User: The target is a DUF1844 domain-containing protein from Actinomycetota: MSNTPDPENSRTNKTNEAGQEKLAELDRLRNEILSSSPEIVIANHCFGLFELAAIYLSDSPPRLRDATLAIDALAGLAGSIKGRLGEYELEILDGISQLRLAFVQMSTLSTETAKTD

The starting antibody Fv is: VH: EVQLQESGPSLVKPSQTLSLTCSVTGDSISSGYWSWIRKFPGNKLEYMGYIWLEPINFYHPSLKSRISITRDTSKNQYYLQLNSVTTEDTATYYCASRYLDVWGAGTTVTVSS VL: DIVLTQSPATLSVTPGDSVSLSCRASQSVLSFLHWYQQKSHESPRLLIKYASTLHSGIPSRFSGSGSGTDFTLSINSVETEDFGMYFCQQSIGFISTFGGGTKLEIK

The two are predicted to dock like this:
């Protein structure tokens, strides 16, 4: 049938080994996801977005614009799937509320000395 | 190297407030996440909660009505307050980083008349 | 709440034995499962993070495996310094829970 004798078989054992390791990692990830409920997998992504926002807010100085992106992404995700995260929903909503309060606090402190009138 | 050390009373009477201090050296508490854990007699561990940036605190649901975790960045210390203690609050109390990779030495608190 | 059940409660071994400790979660914690050692009169020490990642400075005779609900800590060729309590801890969500512990003791 198709003959592609490749004098570059040396594209190579190292490339094949890296590809095989990547495929094995993908299989392990796939199996972990499929063996878990979608609610916990999606909730984990929400907790990751919380952590991202927290990292931006805790920097010196706080990275307020970047934190807003992360907070808005988390809130949008949670809002679009409202009622579908089971026991994790209230925890995530509490996290969003706390991030918003922290953002206001950090934003107020950042402008405290620049207040006008 | 980060080090944490608990201090406070070893004996507290029922209905009083338990107050503990965690002193941190080798890192600033003004950033990061700082937690309290306790170990009951019988080796049961409980994650009590953590403080991050005010007002962000996360507390174990069973403690939410009587726990407060606060900090003083000028002293590089953070604190546990647990109100209305009972004998069931007798435990060894640890301060630790949020991800529990660094722990204090622990302080044993007995709640007894 | 996610309940972590550790078994056995006590494991008596001779130095040089290889052992496995079990931690089972009441629901999936993905790979957010961590293992700690606590020797007498010491604070807990992190051994394994994220089910299978050896923490910095921990001897390679310790290893972890599992995902979802069923996790194992293995100690290859137990040394006398390894006796003590072992706890698993899950970190899904904001507040962790711990297993009840396994006591590793000298036979």
């Amino acid at each position: 049938m198709s003959n592609t004798p490749d004098p570059e078989n040396s594209r190579t054992n190292k490339t094949n080994e890296a590809g095989q390791e990547k495929l094995a990692e993908l299989d392990r990830l796939r199996n972990e996801i499929l063996s878990s409920s979608p609610e916990i997998v999606i909730a984990n992504h929400c907790f990751g977005l919380f952590e991202l926002a927290a990292i931006y807010l805790s920097d010196s100085p706080p990275r307020l614009r970047d934190a807003t992106l992360a907070i808005d992404a988390l809130a949008g995700l949670a809002g679009s799937i409202k009622g579908r995260l089971g026991e994790y929903e209230l925890e995530i909503l509490d996290g969003i509320s706390q991030l918003r309060l922290a953002f206001v606090q950090m934003s107020t402190l950042s402008t405290e000395t620049a207040k006008t009138d | 190297e980060v080090q944490l050390q608990e201090s406070g009373p070893s004996l507290v009477k029922p209905s009083q407030t338990l107050s503990l201090t965690c002193s941190v050296t080798g890192d600033s508490i003004s950033s990061g996440y700082w937690s309290w854990i306790r170990k009951f007699p019988g080796n049961k561990l409980e994650y009590m909660g953590y403080i991050w940036l005010e007002p962000i605190n996360f507390y174990h649901p069973s403690l939410k009505s009587r726990i407060s975790i606060t900090r003083d960045t000028s002293k590089n210390q953070y604190y546990l307050q647990l109100n209305s203690v009972t004998t069931e609050d007798t435990a060894t109390y640890y301060c630790a980083s949020r991800y529990l990779d660094v722990w204090g030495a622990g302080t044993t608190v007995t709640v007894s008349s | 709440d996610i309940v972590l059940t550790q078994s056995p409660a006590t494991l008596s071994v001779t130095p040089g034995d290889s052992v496995s400790l079990s931690c089972r979660a009441s629901q999936s914690v993905l790979s957010f499962l961590h293992w700690y050692q606590q020797k007498s009169h010491e604070s807990p020490r992190l051994l394994i993070k994220y089910a299978s990642t050896l923490h910095s400075g921990i001897p390679s005779r310790f290893s972890g495996s599992g995902s979802g609900t069923d996790f194992t800590l293995s100690i290859n060729s137990v040394e006398t310094e390894d006796f003590g309590m072992y706890f698993c801890q899950q970190s899904i969500g904001f507040i962790s829970t711990f297993g009840g512990g396994t006591k590793l003791e000298i036979k």

Where do they meet?

Model: On a mostly helical surface. CDR-H2 covers a largely hydrophobic patch around target Phe50, Ala54 and Ala102. CDR-H3 reaches target Glu51, CDR-L1 lies by target Glu32 and Asn44, and CDR-L3 meets target Ile40, Phe47 and Glu91. All structures and binding effects here are computed, not measured. Numbering is sequential along each chain, with binder residues marked VH or VL.

User: What does the first round, VH Asn57Lys + VL Ile95Leu, do?

Model: Predicted binding is improved, and both substitutions are kept. VH 57 hydrogen-bonds to target Gln98 through its backbone either way, and VL 95 still only grazes target Glu91. VH Trp52 trades target Leu99 for Glu51 and Ile55, while VH Tyr99 loses its bond to target Glu51. These shifts offer no clear explanation.

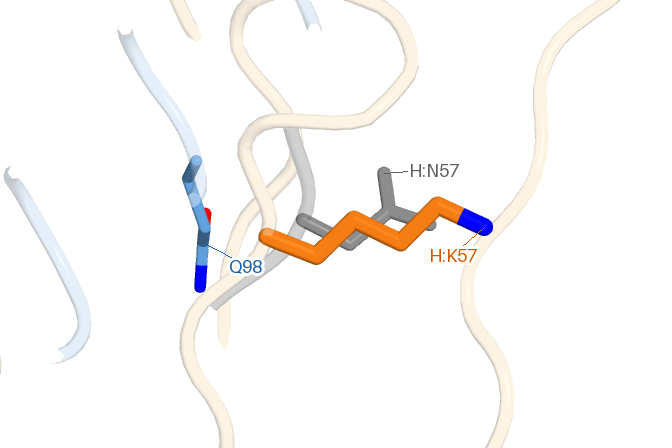
VH Asn57Lys beside target Gln98, with the old side chain gray, the new one orange and the target blue. In every panel, a dashed line is a polar contact in that particular model; the text counts only contacts that most of the models share.

User: And VL Ile92Gly on that design?

Model: Predicted binding is greatly reduced. The CDR-L3 isoleucine rests against target Ile40, whereas glycine merely brushes target Asn44. Lost hydrophobic contact and a looser loop are plausible causes.

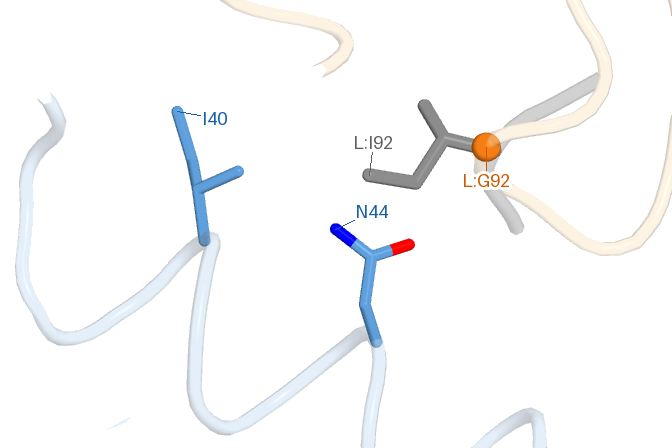
VL Ile92Gly with target Ile40 and Asn44.

User: What about VH Ile56Thr + Phe58Ala?

Model: The pair sharply reduces predicted binding. The original CDR-H2 residues cover target Phe50, Gln98 and Ala102. Smaller side chains probably leave that surface exposed, though the variant cannot be placed reliably.

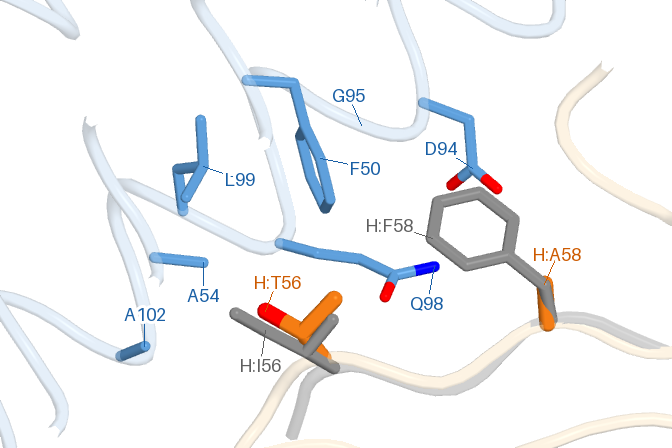
VH Ile56Thr + Phe58Ala overlaid on the earlier pose, near target Phe50, Gln98 and Ala102.

User: VH Leu53Trp + VL Leu30Ser?

Model: Predicted binding is much reduced. VH Leu53 sits against target Leu57 and Ser58, and VL Leu30 against target Asn44. Tryptophan may crowd the first site and serine underfill the second, but the new arrangement is uncertain.

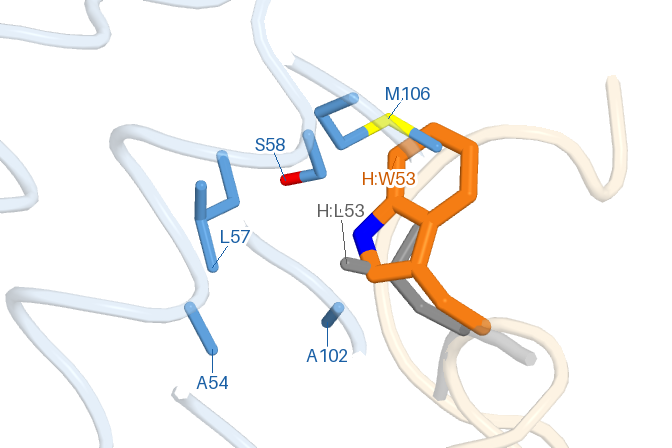
VH Leu53Trp overlaid on the earlier pose, near target Leu57 and Ser58.

User: How does VH Leu53His + Arg98Leu fare?

Model: It strongly reduces predicted binding. The histidine hydrogen-bonds to target Ser58 but gives up target Leu57. In CDR-H3, the arginine skims target Ile55, while leucine finds no stable partner. VH Ile56 and Phe58 also lose their packing against target Gln98, so the new bond may not repay the disturbance.

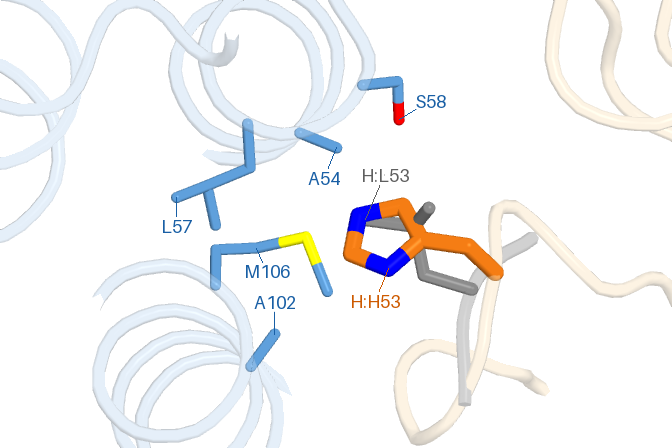
VH Leu53His with target Leu57, Ser58 and Met106.

User: VL Leu30Ile + Leu95Gln?

Model: Predicted binding is greatly reduced. VL 30 keeps target Asn44 and adds Val41, and VL 95 stays marginal. Neighboring VL Phe94 loses its backbone hydrogen bond to target Glu91, which may contribute but hardly explains so large a drop.

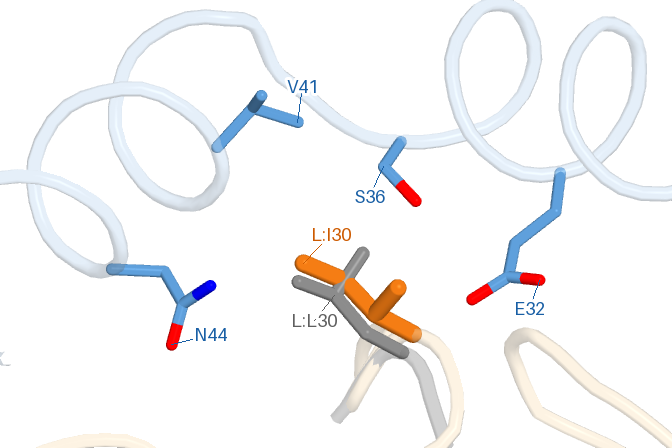
VL Leu30Ile with target Val41 and Asn44.

User: What happens with VH Pro55Ala?

Model: Predicted binding is improved, making this the best design so far. Alanine preserves the contacts with target Leu101 and Ala102 and adds a backbone hydrogen bond to target Gln105, while VH Leu53 regains target Met106. Removing proline's ring frees a backbone NH and may let CDR-H2 settle more comfortably.

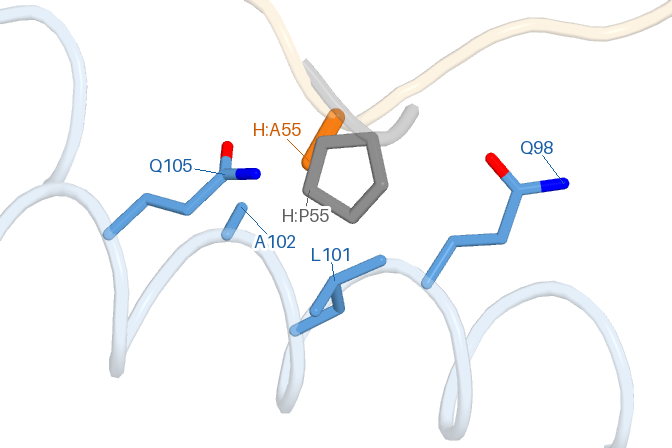
VH Pro55Ala with target Leu101, Ala102 and Gln105.

User: And VH Leu53Tyr + Glu54Asp?

Model: This round leaves predicted binding much reduced. The leucine nestles among target Leu57, Ser58 and Met106, while the glutamate just reaches target Gln105. Tyrosine may be too bulky, but there is no dependable pose to check.

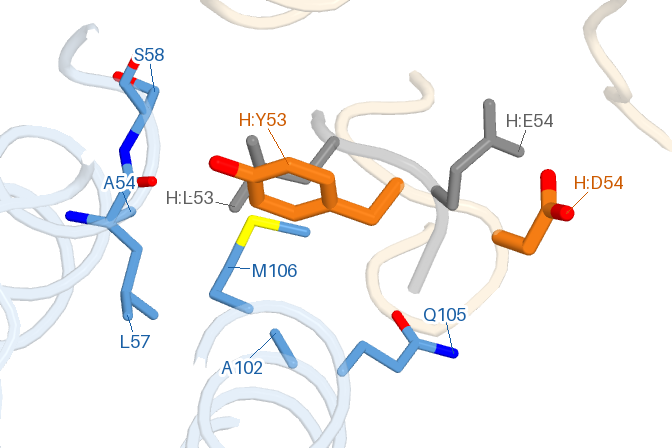
VH Leu53Tyr + Glu54Asp with target Leu57, Gln105 and Met106.

User: VH Lys57Val + Phe58Tyr?

Model: Predicted binding is sharply reduced. Beforehand, the lysine's backbone bonds to target Gln98 and the phenylalanine lies against target Phe50 and Gln98. The variant's placement is unclear; branched valine could strain the backbone, or the added hydroxyl could fit poorly.

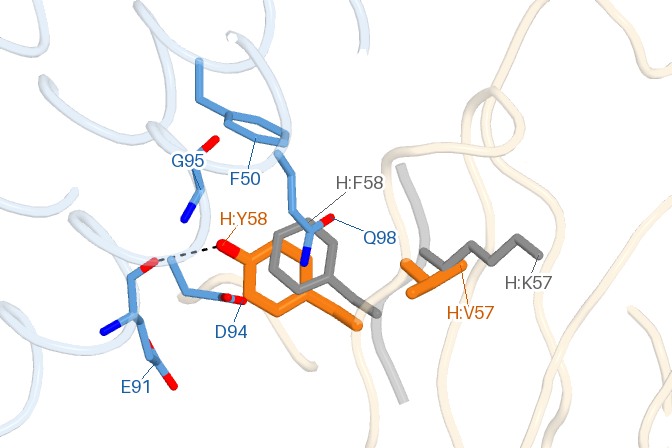
VH Lys57Val + Phe58Tyr with target Phe50 and Gln98.

User: What about VL Phe32Ile + Gly93Thr?

Model: Predicted binding is essentially unchanged, and neither is kept. VL 32 largely withdraws from target Asn44, and the threonine, like glycine, makes only glancing contacts. VL Ile92 gains a backbone bond to target Asn44 as those to target Gln105 and Glu91 disappear, so gains may offset losses.

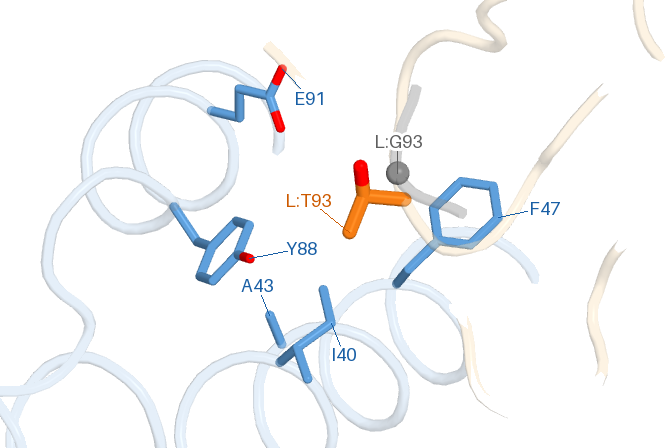
VL Gly93Thr with target Phe47, Tyr88 and Glu91.

User: VH Ala55Val + Ile56Phe?

Model: Together they greatly reduce predicted binding. Phenylalanine adds target Ala54 and Leu99 to isoleucine's contacts, but valine loses target Leu101 and Gln105, and VH Leu53 leaves target Leu57 and Met106. The extra bulk seems to displace CDR-H2.

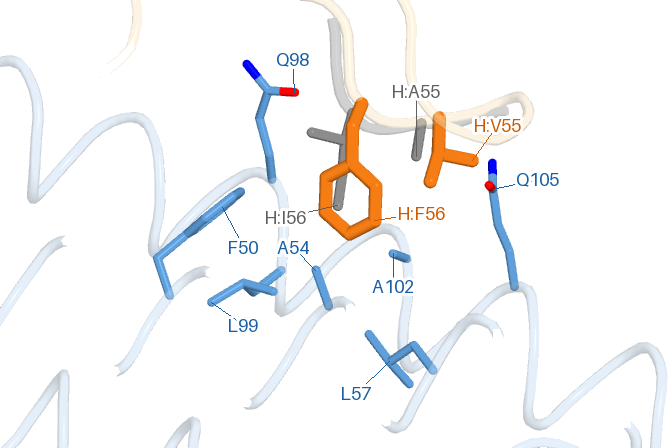
VH Ala55Val + Ile56Phe with target Phe50, Ala54, Leu99 and Ala102.

User: How about VH Ser30Asp + Lys57Met?

Model: Predicted binding is reduced. The contacts do not show why: VH 30, in CDR-H1, still grazes target Ser58, and VH 57 keeps its backbone bond. Both substitutions make the binder more negative, which may suit this acidic target poorly.

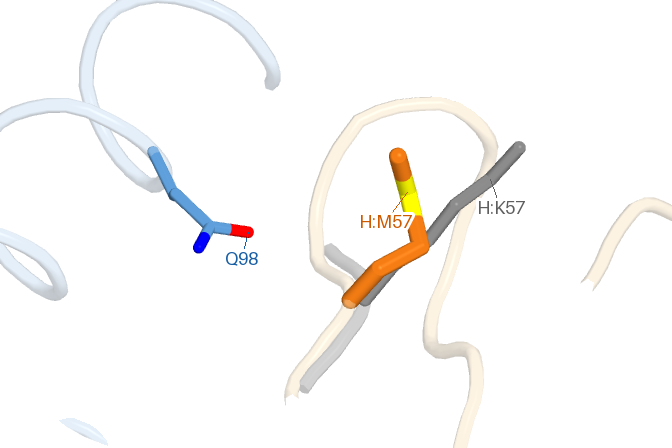
VH Lys57Met with target Gln98.

User: VL Ser31Asn + Gly93Tyr?

Model: Predicted binding stays about the same, so the best design so far stands. Tyrosine fills space by target Ala43, Phe47 and Glu91 and bonds to the backbone of target Tyr88. Asparagine, however, loses serine's hydrogen bonds to target Glu32, perhaps cancelling any gain.

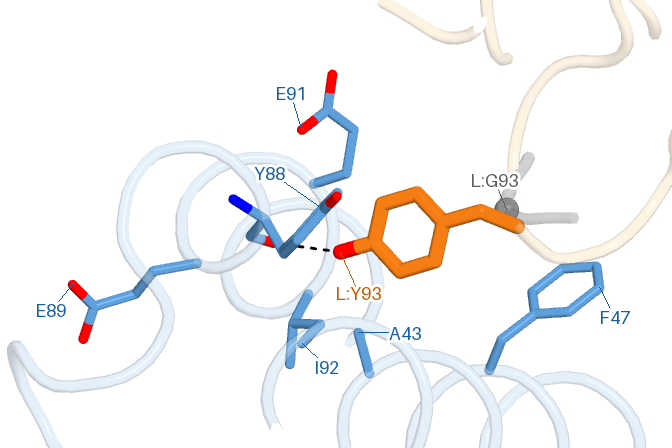
VL Gly93Tyr with target Ala43, Phe47 and Tyr88.

User: And VH Ser30Arg + VL Phe94Gly?

Model: Predicted binding is heavily reduced, and no reliable pose emerges. VH Ser30 is peripheral, whereas VL Phe94 lies against target Phe47, Phe50, Glu91 and Gly95. Removing that ring is the likelier cause, though this round does not isolate it.

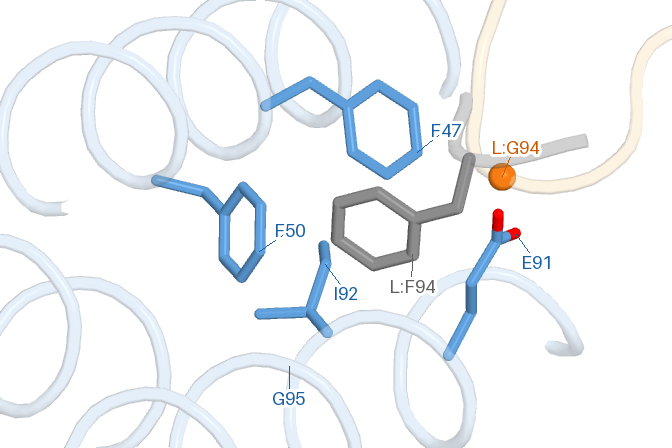
VL Phe94Gly overlaid on the earlier pose, near target Phe47 and Phe50.

User: What does VL Phe32Asn + Phe94His do?

Model: It improves predicted binding, and both substitutions carry forward. Asparagine replaces ring packing against target Asn44 with a hydrogen bond, a natural match between amides. Histidine keeps a ring against target Phe47 and Phe50, along with the backbone bond to target Glu91. VH Tyr99 also regains target Glu51, though VH Ala55 loses its bond to target Gln105. Either substitution could be responsible.

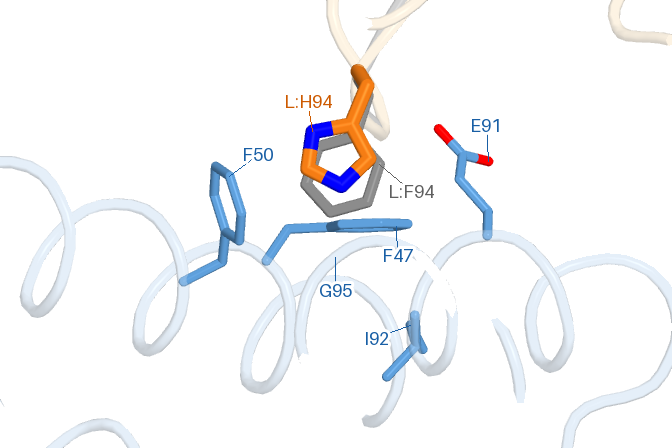
VL Phe94His with target Phe47, Phe50 and Glu91.

User: VL Ile92Met + Gly93Phe?

Model: Predicted binding is roughly unchanged, and the pair is not kept. Methionine trades target Ile40 for packing and a backbone bond with target Asn44, while phenylalanine reaches target Ala43 and Tyr88. Lost hydrogen bonds to target Glu51 and Glu87 may balance these gains.

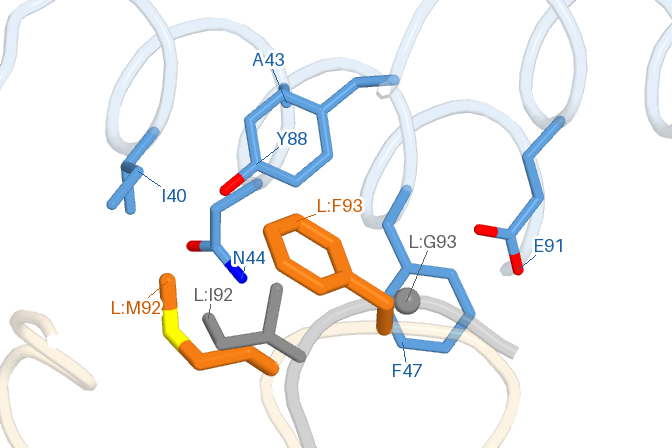
VL Ile92Met + Gly93Phe with target Ile40, Asn44 and Tyr88.

User: Which design is best overall?

Model: The one carrying VH Pro55Ala + Asn57Lys and VL Phe32Asn + Phe94His + Ile95Leu, with predicted binding greatly improved over the start: VH: EVQLQESGPSLVKPSQTLSLTCSVTGDSISSGYWSWIRKFPGNKLEYMGYIWLEAIKFYHPSLKSRISITRDTSKNQYYLQLNSVTTEDTATYYCASRYLDVWGAGTTVTVSS VL: DIVLTQSPATLSVTPGDSVSLSCRASQSVLSNLHWYQQKSHESPRLLIKYASTLHSGIPSRFSGSGSGTDFTLSINSVETEDFGMYFCQQSIGHLSTFGGGTKLEIK

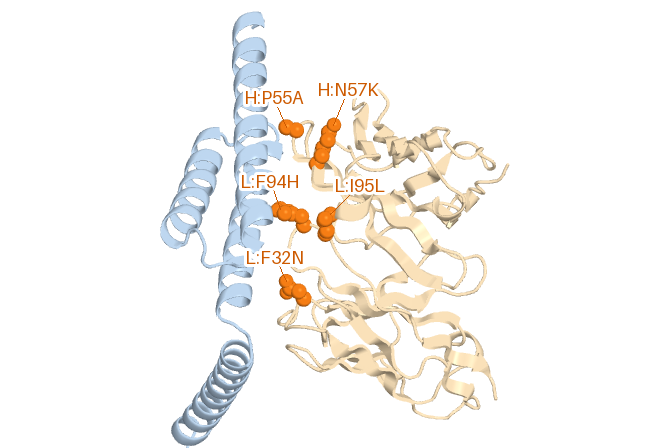
The final complex, with the target pale blue, the binder pale orange and the changed side chains as orange spheres.

User: What does this target want from a binder?

Model: The predictions favor a closely fitted, hydrophobic CDR-H2. VH Trp52, Leu53, Ile56 and Phe58 cover the patch around target Phe50, Leu57 and Ala102, with small alanine at VH 55 and the backbone of VH Lys57 bonded to target Gln98.

They also favor a ring at VL 94 against target Phe47 and Phe50, and a hydrophobic side chain at VL 92. Polar partners surround this core: VL Asn32 for target Asn44, VL Ser31 for target Glu32 and VH Tyr99 for target Glu51. VL 93 accepts larger residues without evident benefit.

The predictions argue against glycine at VL 92. Less certainly, because these substitutions come in pairs, they disfavor glycine at VL 94, rings at VH 53, extra bulk at VH 55 and 56, shrinking VH 56 and 58, and added negative charge.